# Designing a minibinder against ADP-ribose pyrophosphatase

The target was ADP-ribose pyrophosphatase from Bacteroidota.

Target sequence: MKGIFNVRVYAIIINQANEVLLTDEHRFGTSFTKFPGGGLEYGEGLKDGLIREIREELNTEVCSMQHFYTTDFFQPSVFHENQQIISVYYRVNLNNYSHIQTQDEPFCFQQGAKEFAQEFRWKKITEFSPNDVSFPIDKYVANLIVAANTHRL

Starting binder sequence: MTDAEIVDLLLEQFLAFFRRAKATVDGREFYRNAKAGLATEKRLLDYISAEEVSRRSQAYWRANPR

All structures and binding outcomes described here were computed, and none was measured.

1. Ser57Ala changed a serine in the binder's third helix that hydrogen-bonded to the backbone of target Gly29. In this binder, the change was predicted to reduce binding sharply. The variant could not be placed reliably on the target, probably because alanine lacks the hydroxyl that made the bond. The starting sequence remained the working design.

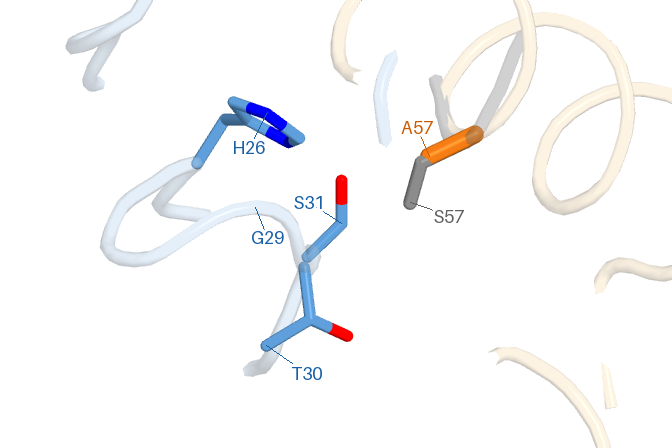
Ser57Ala overlaid on the earlier pose near target His26, Gly29, Thr30 and Ser31, with the old side chain gray, the new one orange and target residues blue. Each close-up shows one of several predicted models, with close polar atoms joined by dashes; the description keeps to bonds found in a majority of the models.

2. Phe30Val replaced a ring in the binder's second helix that rested against target Val78, Phe135 and Pro136. The variant's predicted engagement with the target faded badly, and no dependable binding position emerged. Valine is also hydrophobic, but it was probably too short to span this nonpolar patch.

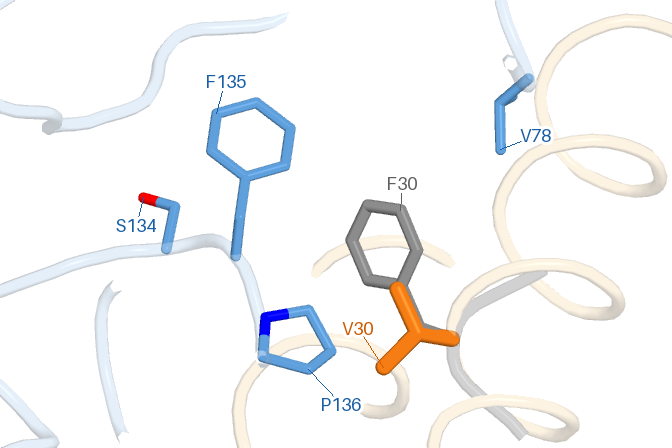
Phe30Val overlaid on the earlier pose, with target Val78, Phe135 and Pro136.

3. Val25Leu lengthened a binder loop residue that lay against target Lys139. The change was modelled as neutral for binding and was not kept. Leucine met the same lysine, suggesting that either aliphatic side chain could serve. Elsewhere, binder Arg62 lost contact with target Phe107, and binder Arg66 no longer sat near the like charge of target Lys123.

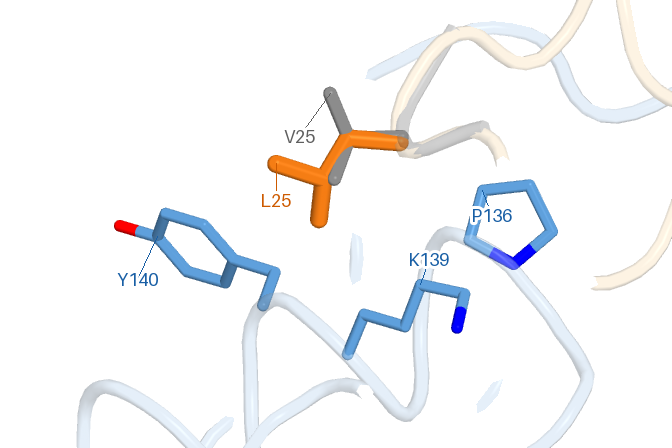
Val25Leu with target Pro136, Lys139 and Tyr140.

4. Phe18Arg put a charge in the binder's first helix, where the ring had touched target Thr30. It greatly reduced predicted binding and left the binder's placement uncertain. A flexible, charged side chain was probably a poor substitute for a nonpolar ring at a site where it might have to shed water.

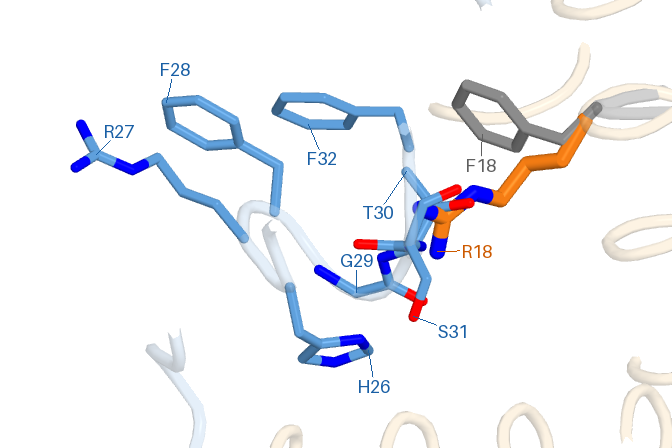
Phe18Arg overlaid on the earlier pose, with target residues His26 through Phe32.

5. Pro65Ile altered the binder's terminal loop, where proline sat against target Pro106 and Phe107. The variant's engagement was expected to weaken. Isoleucine retained only target Pro106, while binder Arg62 lost target Cys108 and binder Arg66 was no longer close to target Lys123. Proline's rigid ring may have held the tail against this target loop.

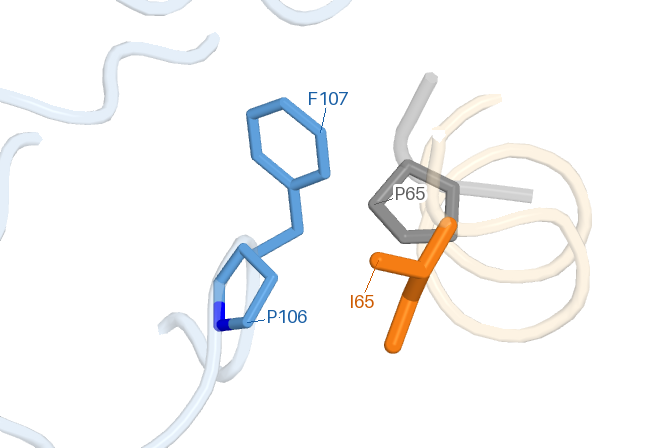
Pro65Ile with target Pro106 and Phe107.

6. Arg55Leu replaced an arginine in the binder's third helix that contacted target Ala113. The change was computed to be highly unfavorable for binding, and it yielded no trustworthy arrangement of the complex. The arginine's modest contact did not explain so large a loss.

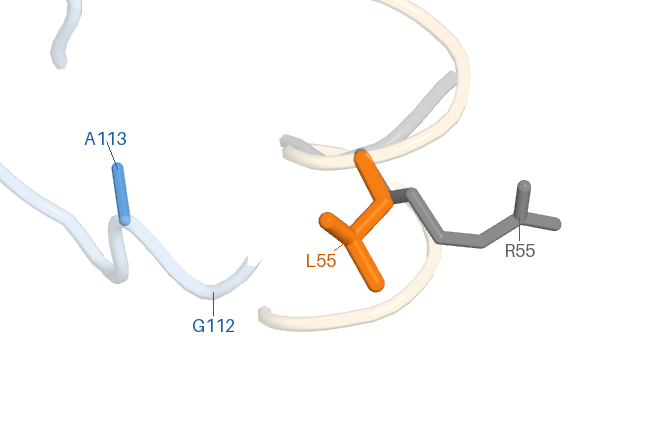
Arg55Leu with target Gly112 and Ala113.

7. Ser57Asn put an amide in place of the binder hydroxyl that bonded to the backbone of target Gly29. In this binder, it cut predicted binding severely, and the variant had no well-defined position on the target. Asparagine can form hydrogen bonds but is bulkier. Together with the alanine result, this suggested that the site needed both serine's small size and its hydroxyl.

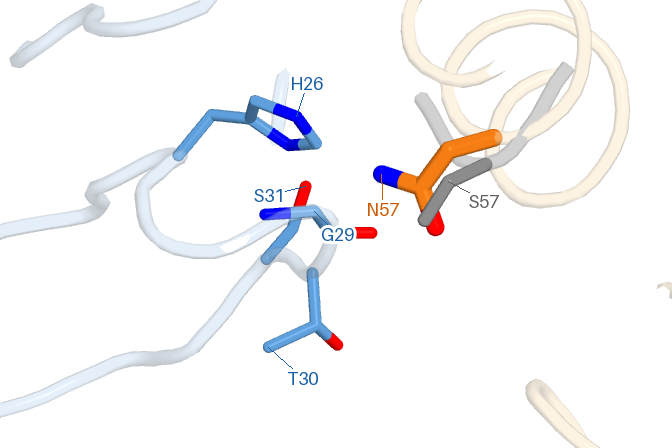
Ser57Asn overlaid on the earlier pose, with target His26, Gly29, Thr30 and Ser31.

8. Phe30Lys exchanged the binder ring lying on target Val78, Phe135 and Pro136 for a long, charged chain. Modelled engagement fell steeply, and the complex could not be predicted with confidence. Since neither valine's hydrophobicity nor lysine's length sufficed, the patch appeared to need a broad nonpolar surface.

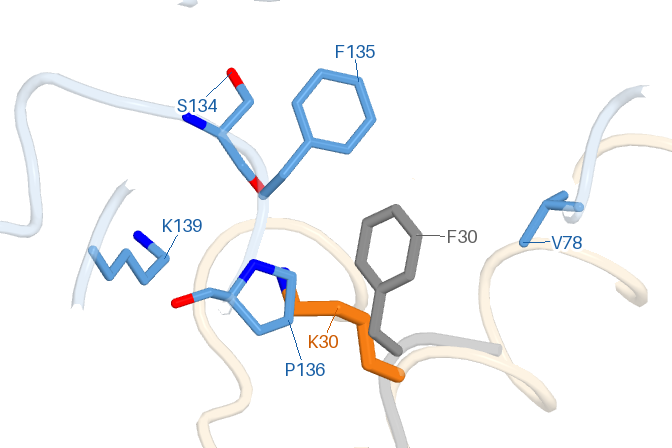
Phe30Lys overlaid on the earlier pose, with target Val78, Phe135, Pro136 and Lys139.

9. Glu41Tyr changed a glutamate in the binder's second helix that only grazed target Phe28 and Gly29. It was predicted to be favorable for binding and entered the working design. Tyrosine settled against both residues, binder Leu38 also reached target Phe28, and binder Phe14 gained target Thr30. Binder Arg62 lost target Cys108, and binder Arg66 left the vicinity of target Lys123. A larger, uncharged side chain probably covered the target loop better than a carboxylate could.

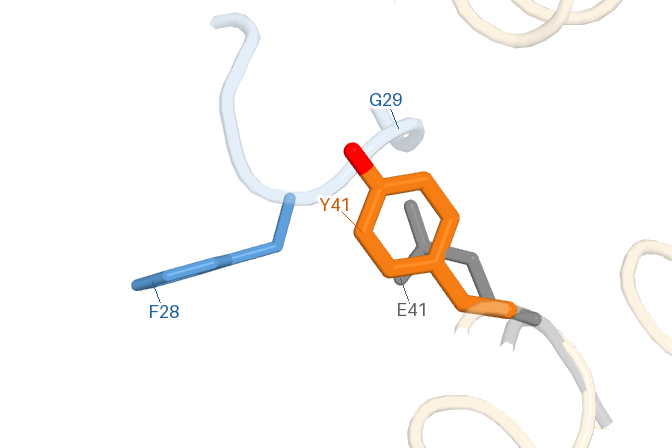
Glu41Tyr with target Phe28 and Gly29.

10. Phe14Tyr added a hydroxyl to a ring in the binder's first helix that leaned on target Gly29 and Thr30. Against the new working design, it reduced computed binding by a wide margin. Tyrosine kept both contacts and added hydrogen bonds to the backbone of both residues, so the contacts did not account for the loss. The longer side chain may have crowded the interface.

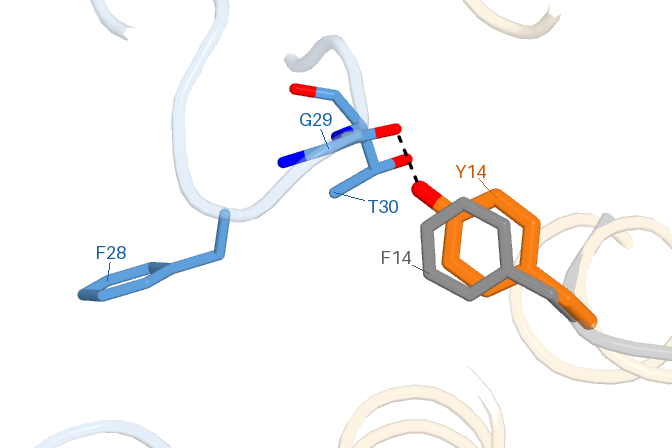
Phe14Tyr with target Phe28, Gly29 and Thr30.

11. Phe14His put a smaller, polar ring at the same binder position beside target Gly29 and Thr30. The variant's predicted engagement intensified, and it became the working design. Histidine touched target Gly29 and hydrogen-bonded to its backbone but gave up target Thr30, against which binder Trp61 now rested. Tyrosine had also bonded to this backbone, so compactness seemed the likelier advantage.

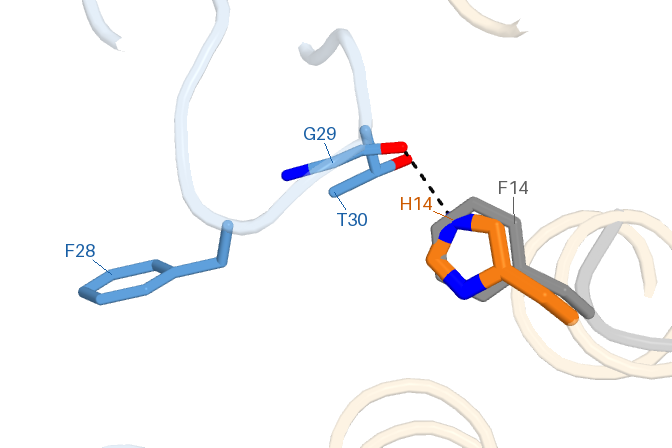
Phe14His with target Phe28, Gly29 and Thr30.

12. Tyr41Met swapped the binder ring covering target Phe28 and Gly29 for a flexible nonpolar chain. The change was neutral for predicted binding, and tyrosine stayed. Methionine contacted only target Gly29. The earlier gain may therefore have come from replacing glutamate with a sizeable uncharged residue, more than from aromatic contact with target Phe28.

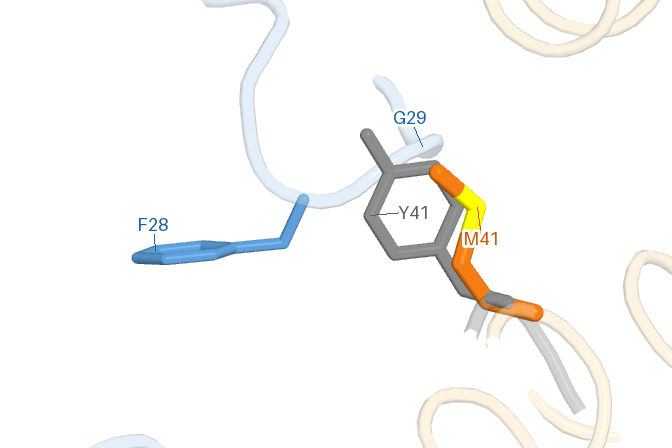
Tyr41Met with target Phe28 and Gly29.

13. Gly27Ile added a side chain early in the binder's second helix, where glycine just brushed target Pro136. In this binder, it did not appreciably alter modelled binding and was not adopted. Isoleucine reached target Phe73 and Pro136. This extra contact may have been too peripheral to matter.

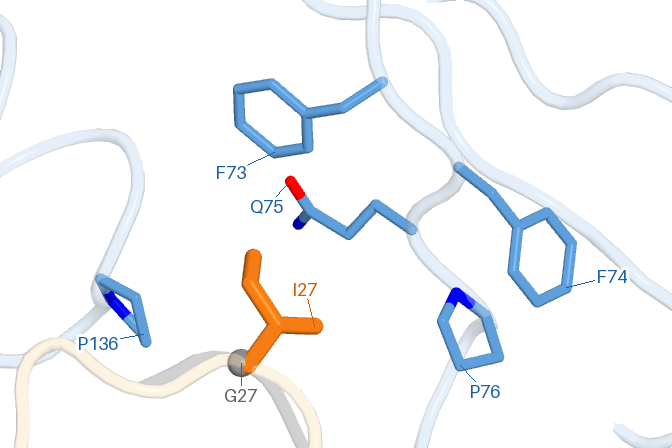
Gly27Ile with target residues Phe73 through Pro76 and Pro136.

14. His14Met removed the binder ring that touched target Gly29 and bonded to its backbone. Engagement was expected to remain steady, and histidine was retained. Methionine kept the contact without the bond. Binder Phe18 and Ser57 gained contact with target Gly29, and binder Ser57 took over from Ser54 in bonding to target His26. Binder Arg62 lost a bond to the backbone of target Cys108. These shifts complicated the comparison, but a side chain less bulky than phenylalanine again seemed to matter more than the hydrogen bond.

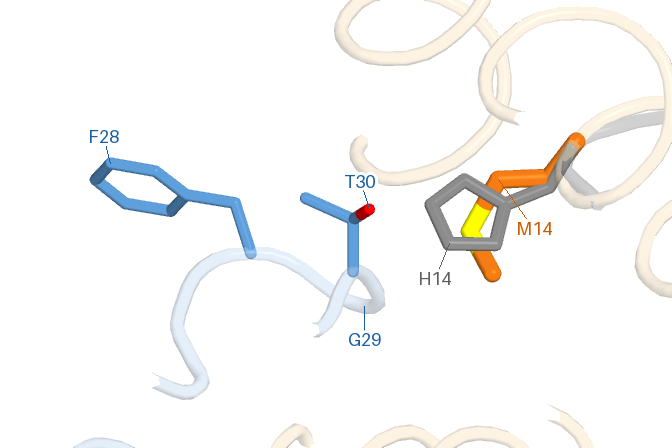
His14Met with target Phe28, Gly29 and Thr30.

15. Lys22Tyr replaced a lysine in the binder's first helix that bonded to the backbone of target Ser31, touched target Ser134 and bonded through its own backbone to target Lys139. The change was computed to favor binding and joined the working design. Tyrosine kept the Lys139 bond, traded the Ser31 bond for one to target Thr30, and nestled among target Ser31, Phe32, Ser134 and Phe135. Its ring probably filled the space between these target segments while its hydroxyl found a polar partner.

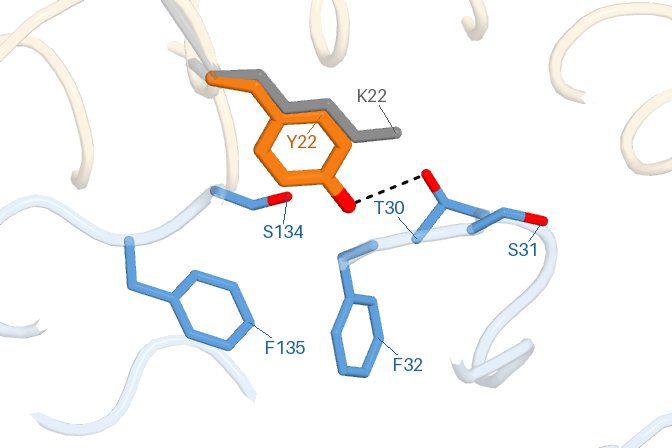
Lys22Tyr with target Thr30, Ser31, Phe32, Ser134 and Phe135.

16. Arg66Asn shortened the binder's last residue, which by then bonded to the backbone of target Asn131 and lay against target Asp132. It left predicted binding essentially unaltered, and arginine was kept. Asparagine made only glancing contact with target Asn131 and Val133, suggesting that the interactions of this possibly mobile chain end contributed little.

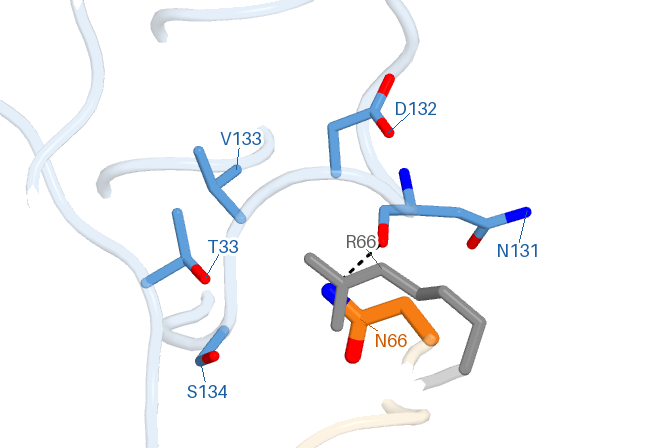
Arg66Asn with target Asn131, Asp132 and Val133.

17. Leu38Tyr enlarged a residue in the binder's second helix that contacted target Phe28, Val78 and Phe79. The variant's modelled engagement held about level, so leucine stayed. Tyrosine kept both phenylalanines but lost target Val78. Binder Phe18 gained target Phe79, and binder Tyr22 bonded to the backbone of target Ser31. The gains and the loss may have cancelled.

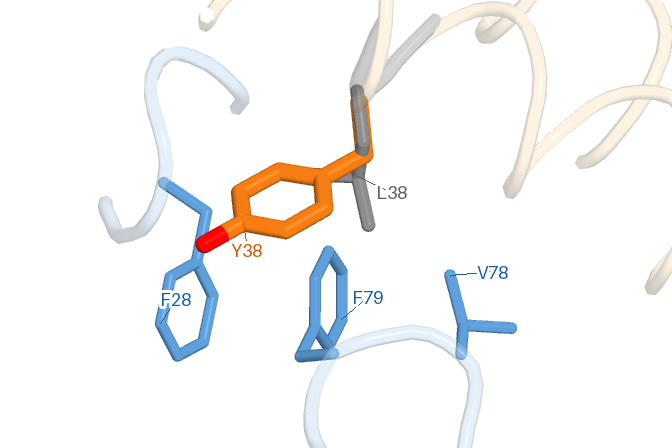
Leu38Tyr with target Phe28, Val78 and Phe79.

The best design carried Phe14His, Lys22Tyr and Glu41Tyr. It was predicted to bind far better than the starting design, and its interface was modelled with confidence.

Final binder sequence: MTDAEIVDLLLEQHLAFFRRAYATVDGREFYRNAKAGLATYKRLLDYISAEEVSRRSQAYWRANPR

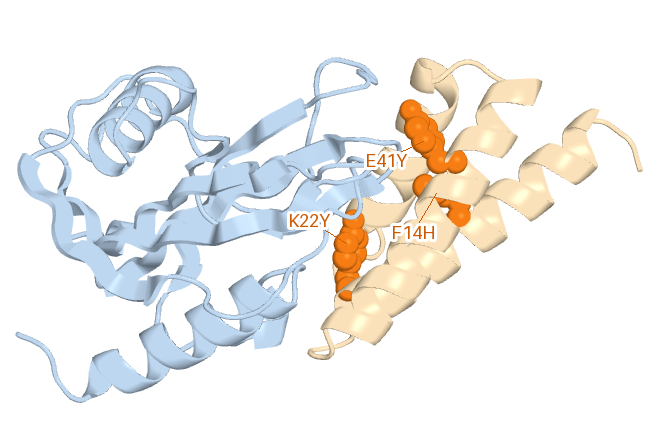
The whole final complex, with the target pale blue, the binder pale orange and the side chains that differ from the start as orange spheres.

The predictions favored a binder that fitted closely around the target's Phe28 to Phe32 stretch with uncharged side chains of suitable size. On the binder, that meant tyrosine at position 22, which also reached target Ser134 and Phe135, tyrosine or methionine at 41, histidine or methionine at 14, and serine at 57 to bond to the backbone of target Gly29. They also favored keeping binder Phe18 against target Thr30, binder Phe30 across target Val78, Phe135 and Pro136, and binder Pro65 against target Pro106 and Phe107. Binder Arg55 was strongly preferred to leucine, for unclear reasons.

The predictions disfavored a positive charge in place of binder Phe18 or Phe30, a small side chain at 30, alanine or asparagine at 57, isoleucine at 65 and tyrosine at 14. Binder positions 25, 27, 38 and 66 tolerated the changes tried without benefiting from them. Added contacts or hydrogen bonds alone did not ensure stronger predicted binding.